User: The target is NirD, the small subunit of an archaeal nitrite reductase, or possibly one domain of it.

Target sequence: MVFIEVCSRYEIDKDSSKFININNKELALFNIDNEFFAVDNTCPHQGGSLSEGEIHQEEVTCPLHCWMFNIKSGQCLNIPSIKVKTYKIKVENEKILVDL

Starting minibinder, 89 residues: MLSIEEIVRIILEEGDRVRGRSIEERYSPLREVFREMFRYFFERMERLRENGEENSEEYRQARENHRALIELYRAFVEEFRRERRRERQ

Co-folded model of the target and the binder:
Amino acid sequence: MVFIEVCSRYEIDKDSSKFININNKELALFNIDNEFFAVDNTCPHQGGSLSEGEIHQEEVTCPLHCWMFNIKSGQCLNIPSIKVKTYKIKVENEKILVDL
Amino acid sequence: MLSIEEIVRIILEEGDRVRGRSIEERYSPLREVFREMFRYFFERMERLRENGEENSEEYRQARENHRALIELYRAFVEEFRRERRRERQ
């Protein structure tokens, strides 16, 4: 349980996402209404990039086959048994830290 | 099973229902219609798979109609992106 600084909070605009590759882990980092969330970037279906997906409210749509995920919980909305891994985040001194 | 014609009709009917609303007030209900149709195809294809029918004509048709729905969704998202660019929010 180690929080690692990944970027400044100002690198992700409201209702936007950022791809982060750190320690060989690919993450999609989201700013949803000025609250920050992190999930695995790789869609569990066939590897689409969630950081490149359409964001609407608290949901992201994988660009390859339109699997939709709740960003806060990681829950796939199309297939209830599927989740994408989520990560704990904290913001300290305007920096976003993730517990990998 | 939902045909491509029925998919288009459902989308157009919701579009008519929300006509005249702001961009985001039209986007959300239309997106919900798409989400419900995506769930419909997932559940149908899973039922067929569980019954050993993934090589059936019905399963093949479901995959084709699901693919068409994906293309319609992409067009829907792109159209609203264009509208947002034309209207500053």

What is the site like?

Model: Target strands present acidic E54 and E59, polar H56 and T61, and the more hydrophobic C66, W67 and M68. Loops add Q57, P63 to H65 and L77 to P80. The binder meets them with helices 2 and 3. All structures and binding changes here are computed, with no measurement to confirm them.

User: Round one is R81H, in binder helix 3. The arginine has no steady contact with the target. What happens?

Model: Computed binding goes down, and no reliable pose emerges. Contacts don't explain this, though the positive charge may suit the target's nearby E54. The start remains the baseline.

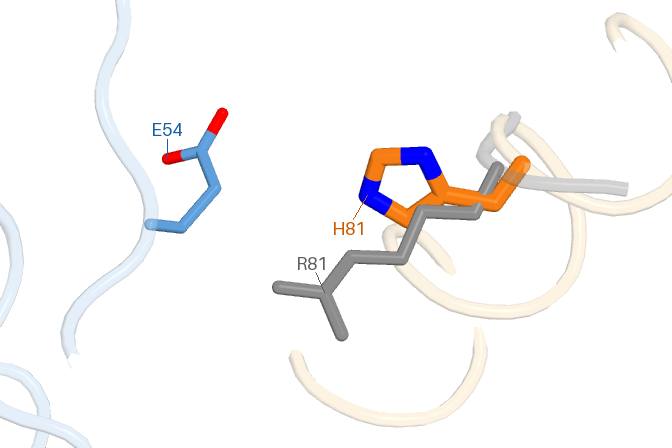
R81H near target E54, with the old side chain gray, the new one orange and target residues blue. These views use one predicted model apiece and draw its polar contacts as dashes; the description keeps to bonds found in a majority of the models.

User: What about R39E/F42R in helix 2? R39 grazes target N78, and F42 rests against N78 and I79.

Model: The pair is predicted to bind worse, with its placement uncertain. Putting a charge against the target's hydrophobic I79 may be costly, but the two effects can't be separated.

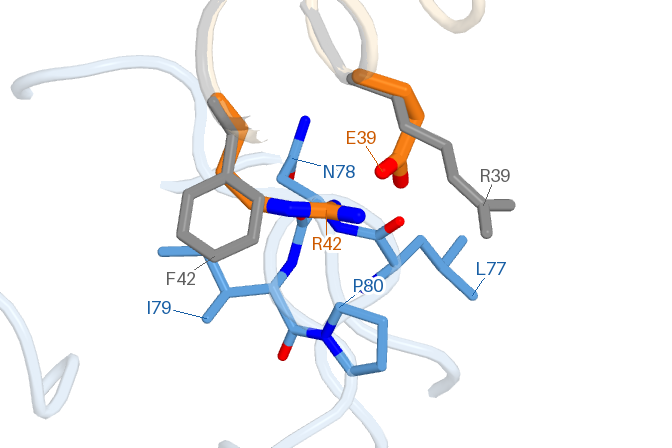
R39E/F42R overlaid on the baseline pose, with target L77, N78, I79 and P80.

User: Next is R31M/R35I, also in helix 2. R31 forms salt bridges with target E54 and E59, hydrogen-bonds to T61 and touches H56. R35 pairs with E59 and lies against M68 and L77.

Model: Computed binding goes down, without a dependable pose. Neither replacement can pair with a carboxylate, which probably leaves the target's acidic patch poorly matched.

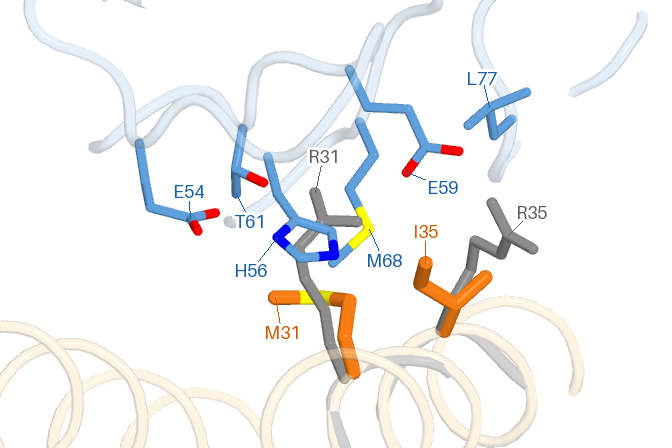
R31M/R35I overlaid on the baseline pose, with target E54, H56, E59, T61 and M68.

User: And R39A, shortening the arginine that grazes target N78?

Model: Computed binding is essentially unchanged, so the baseline stays. Alanine also just brushes N78, suggesting that the long side chain contributes little here.

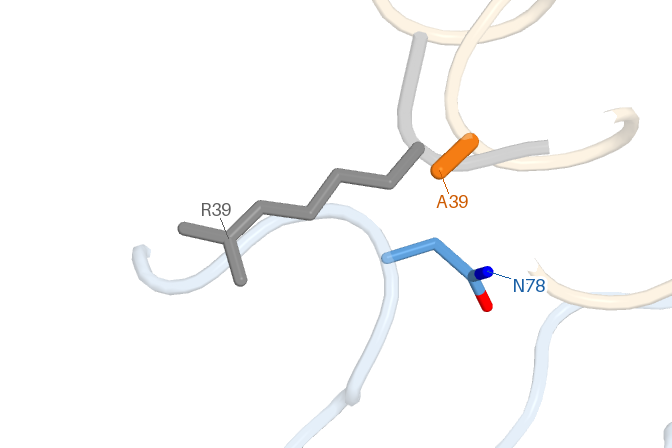
R39A beside target N78.

User: In helix 3, R74 hydrogen-bonds to the backbone of target P63. How does R74K fare?

Model: It is predicted to bind about the same and isn't kept. Lysine only skims P63, so that hydrogen bond seems dispensable, at least while the charge remains.

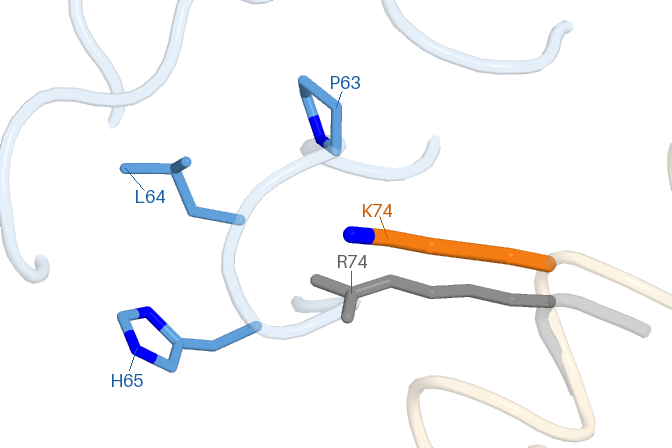
R74K beside target P63, L64 and H65.

User: R31E/F42L alters the arginine that bridges target E54 and E59, and the ring against N78 and I79. What follows?

Model: This variant is predicted to bind worse and has no trustworthy pose. Glutamate would plausibly repel the target's acids, but leucine's own effect is unknown.

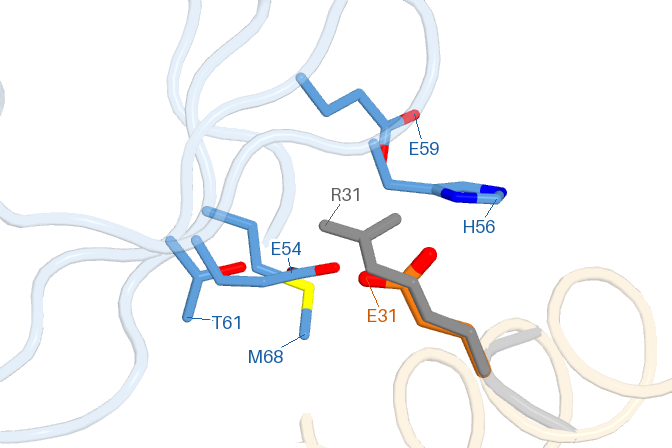
R31E overlaid on the baseline pose, with target E54, H56, E59, T61 and M68.

User: Now S28H/R31Y, in helix 2. S28 hydrogen-bonds to target H56, while R31 engages E54, H56, E59 and T61.

Model: Computed binding goes up, making this the baseline. H28 lies against target H56 and hydrogen-bonds to it and Q57. Y31 covers H56, E59 and M68 and hydrogen-bonds to E59. Elsewhere, binder R81 gains a salt bridge to target E54, R39 bonds to the L77 backbone, and F42 reaches C66. The rings probably add packing while preserving polar bonds, though neither earns the credit alone.

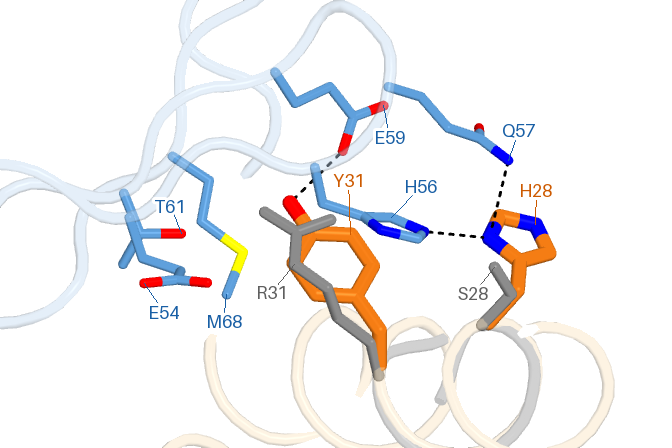
S28H/R31Y with target E54, H56, Q57, E59, T61 and M68.

User: Binder F42 now touches target C66, W67, N78 and I79. What does F42W do?

Model: It is predicted to bind worse. Tryptophan keeps W67, N78 and I79 but trades C66 for target H45. The larger ring may be too bulky to settle well here.

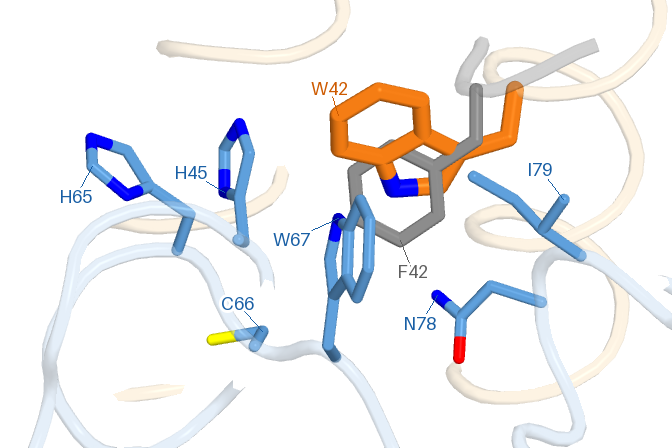
F42W with target H45, C66, W67, N78 and I79.

User: Then comes F38L/R39E. In helix 2, F38 sits on target C66 and M68, while R39 touches N78 and bonds to the L77 backbone.

Model: Computed binding goes down sharply, and the pose is unresolved. Leucine may cover the sulfur-containing pair less well, or glutamate may be unwelcome. Both variants carrying R39E fare poorly, but neither isolates it.

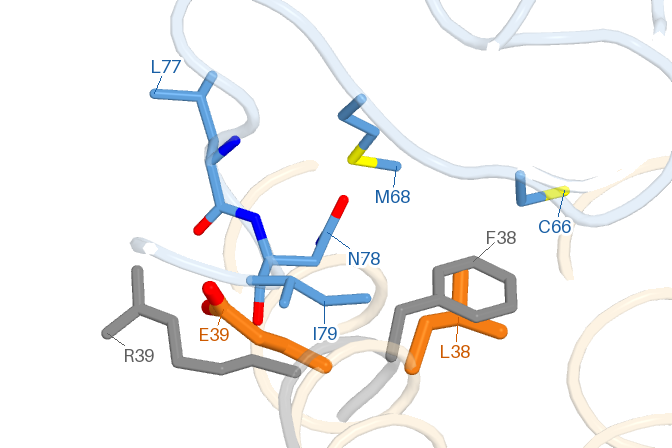
F38L/R39E overlaid on the baseline pose, with target C66, M68, L77, N78 and I79.

User: What of R84W, late in helix 3, where arginine only brushes target E54?

Model: It is predicted to bind far worse, with no convincing placement. Such a faint contact hardly explains that. Losing positive charge near E54 or adding bulk could be responsible.

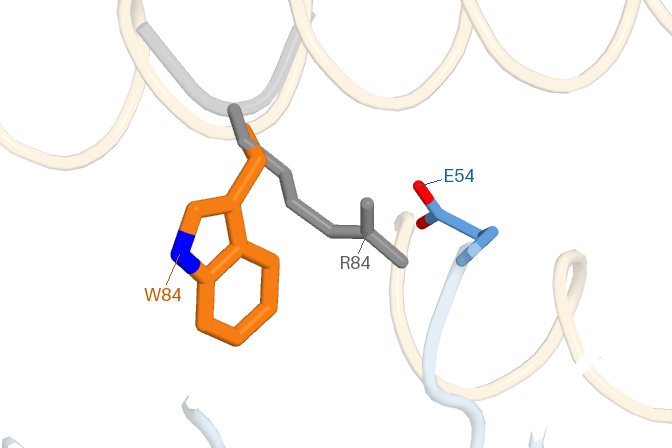
R84W overlaid on the baseline pose, near target E54.

User: I70L swaps isomers in helix 3, where isoleucine nestles against target H65 and C66.

Model: Computed binding goes down steeply, and the model finds no secure pose. Since the two are equally large and similarly hydrophobic, isoleucine's branching close to the backbone probably matters to the fit.

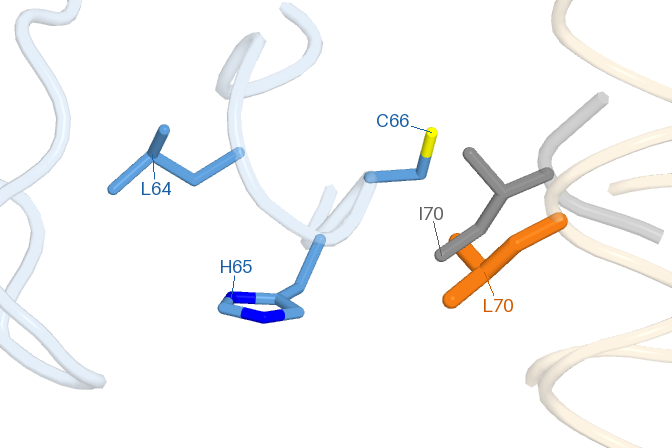
I70L beside target L64, H65 and C66.

User: Binder Y31 covers target H56, E59 and M68 and hydrogen-bonds to E59. How about Y31F?

Model: The variant is predicted to bind much worse, and its position is uncertain. Only the hydroxyl is removed, which suggests that E59 needs a hydrogen-bond donor here, as tyrosine or arginine can supply.

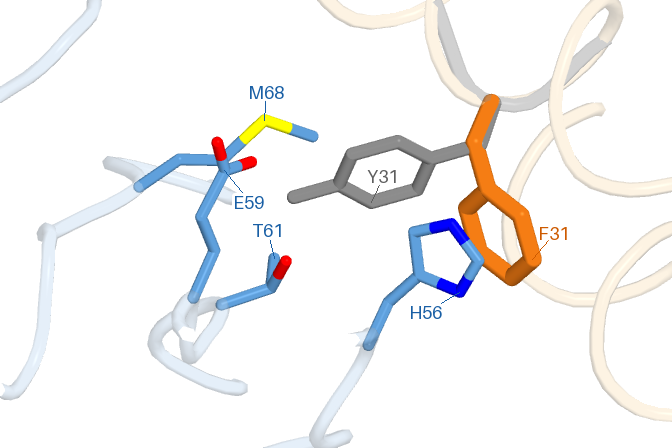
Y31F overlaid on the baseline pose, with target H56, E59, T61 and M68.

User: And E32M, at a helix 2 position with no lasting target contact?

Model: Computed binding goes up, and the substitution joins the baseline. Methionine makes no steady contact either, and binder R39 loses its bond to the target's L77 backbone, so contacts don't explain the gain. Removing a negative charge might help against an acidic site.

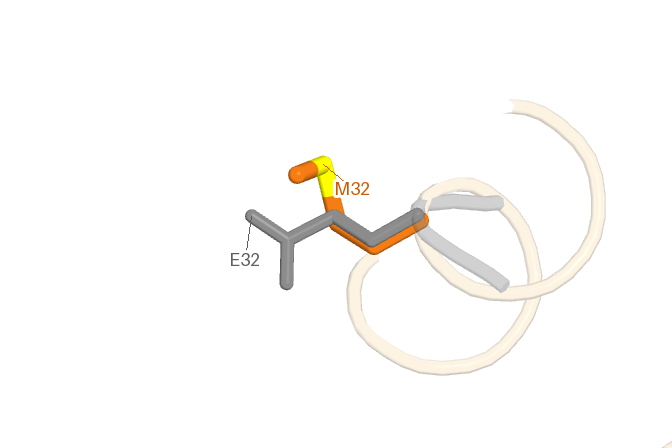
E32M, with no target residue close enough to draw.

User: H66Y/Y73Q changes helix 3. Binder H66 grazes target H65, while Y73 hydrogen-bonds to T61 and lies across T61, C66 and M68.

Model: The pair is predicted to bind far worse, with no settled pose. Losing Y73's broad aromatic contact is a plausible cause, although H66Y could contribute.

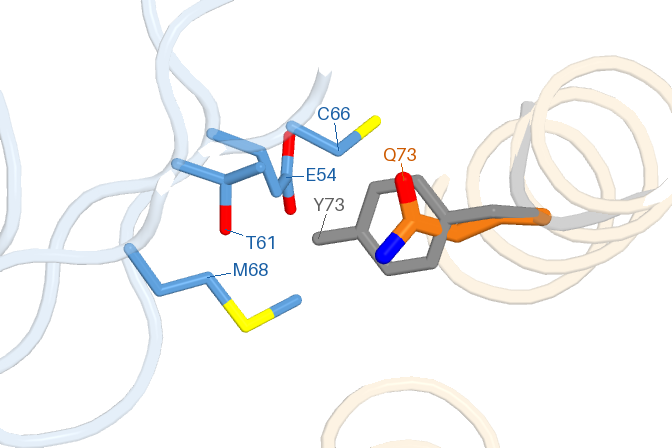
Y73Q overlaid on the baseline pose, with target E54, T61, C66 and M68.

User: What about F42W/R81H together? F42 touches target C66, W67, N78 and I79, and R81 forms a salt bridge with E54.

Model: Computed binding goes down a long way. W42 again exchanges C66 for target H45, and H81 makes a hydrogen bond to E54 in place of the salt bridge. Binder R39 regains its bond to the L77 backbone. Each substitution is unfavorable alone on an earlier baseline, so both likely contribute.

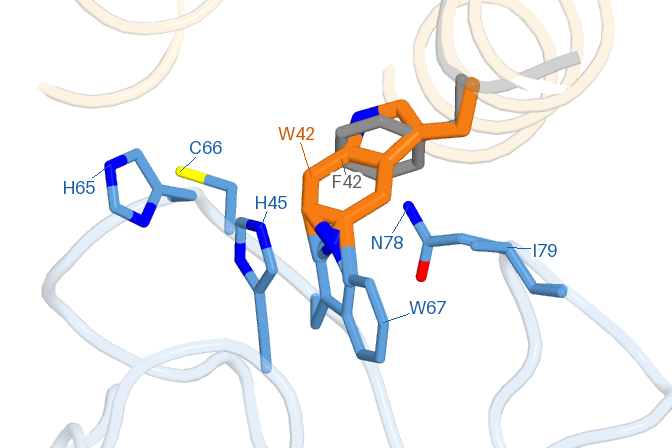
F42W with target H45, C66, W67, N78 and I79.

User: Next is F38Q/E46R in helix 2. F38 rests on target C66 and M68, and E46 has no steady contact.

Model: It is predicted to bind much worse, and the binder adopts a different pose. Q38 touches C66 but not M68, while R46 makes no lasting contact. Losing the hydrophobic ring may unseat the helix, though that change isn't isolated.

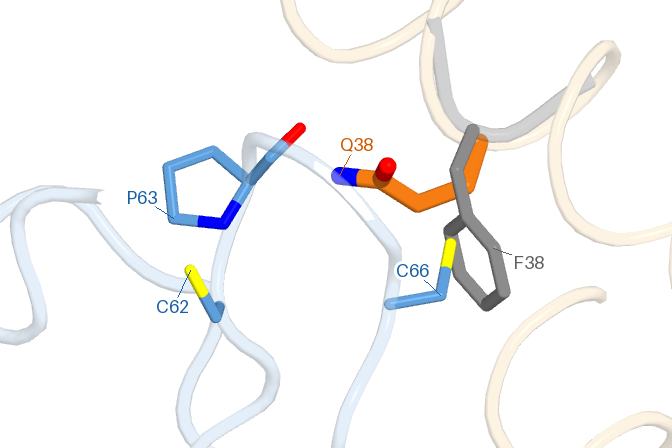
F38Q with the old binder overlaid on the new pose, near target C62, P63 and C66.

User: How does F42I fare, replacing the ring against target C66, W67, N78 and I79?

Model: Computed binding goes up strongly, and this becomes the baseline. I42 keeps W67, N78 and I79 while giving up C66. Binder E46 now reaches target I79, and R35 leaves L77. A compact hydrophobic side chain probably lets the helix sit better against this loop, consistent with tryptophan's poorer showing.

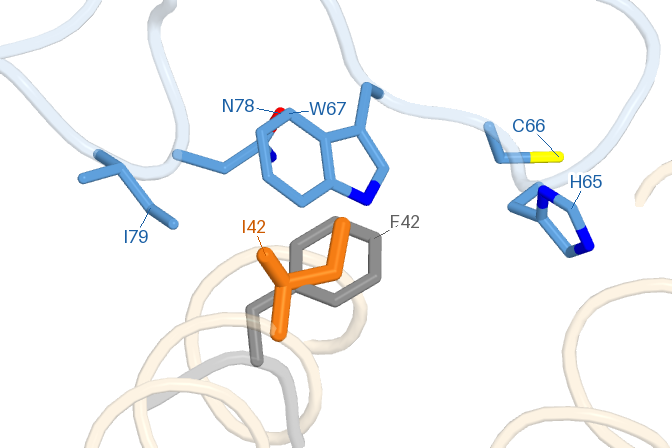
F42I with target H65, C66, W67, N78 and I79.

User: And I42N, where isoleucine contacts target W67, N78 and I79?

Model: Asparagine is predicted to bind worse, so I42 stays. N42 hydrogen-bonds to target N78 and still touches N78 and I79, but loses W67. Binder H66 lets go of target H65, while R35, R39 and R74 gain contacts with L77, P80 and the L64 backbone, respectively. These apparently don't make up for the lost hydrophobic packing.

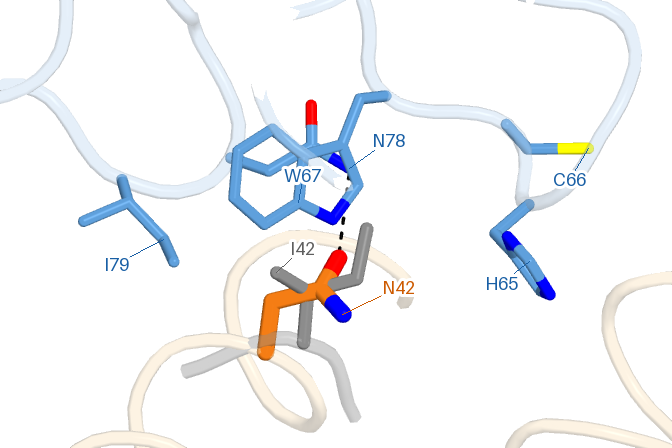
I42N with target H65, C66, W67, N78 and I79.

User: Which design comes out best overall?

Model: The one carrying S28H/R31Y/E32M/F42I. It is predicted to bind far better than the start, with a confidently modelled interface.

Final sequence: MLSIEEIVRIILEEGDRVRGRSIEERYHPLYMVFREMFRYFIERMERLRENGEENSEEYRQARENHRALIELYRAFVEEFRRERRRERQ

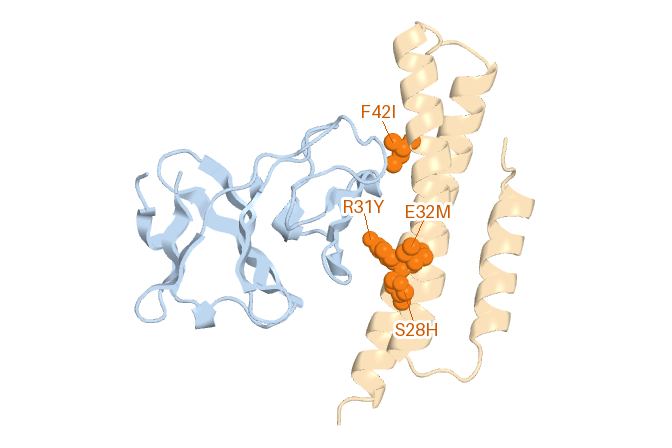
The final complex, with the target pale blue, the binder pale orange and side chains that differ from the start as orange spheres.

User: So what does this target want from a binder?

Model: The predictions favor hydrogen-bond donors and positive charge along the target's acidic strands. Binder Y31 offers its hydroxyl to E59, R35 pairs with E59, and R81 pairs with E54, with R84 also worth keeping. Binder H28, introduced together with Y31, engages target H56 and Q57.

Around target H65, C66 and M68, they favor closely fitted hydrophobic groups: isoleucine at binder position 70 and, on evidence from paired substitutions, aromatic F38 and Y73. Against target W67, N78 and I79, binder position 42 does best with compact, nonpolar isoleucine. Methionine is favored over glutamate at 32 for unclear reasons, while alanine at 39 and lysine at 74 are tolerated on the starting design.

The computed results argue against phenylalanine at 31, tryptophan or asparagine at 42, leucine at 70, and removing the arginines near target E54. Glutamate at 31 or 39 also looks risky, though each appears only alongside another substitution.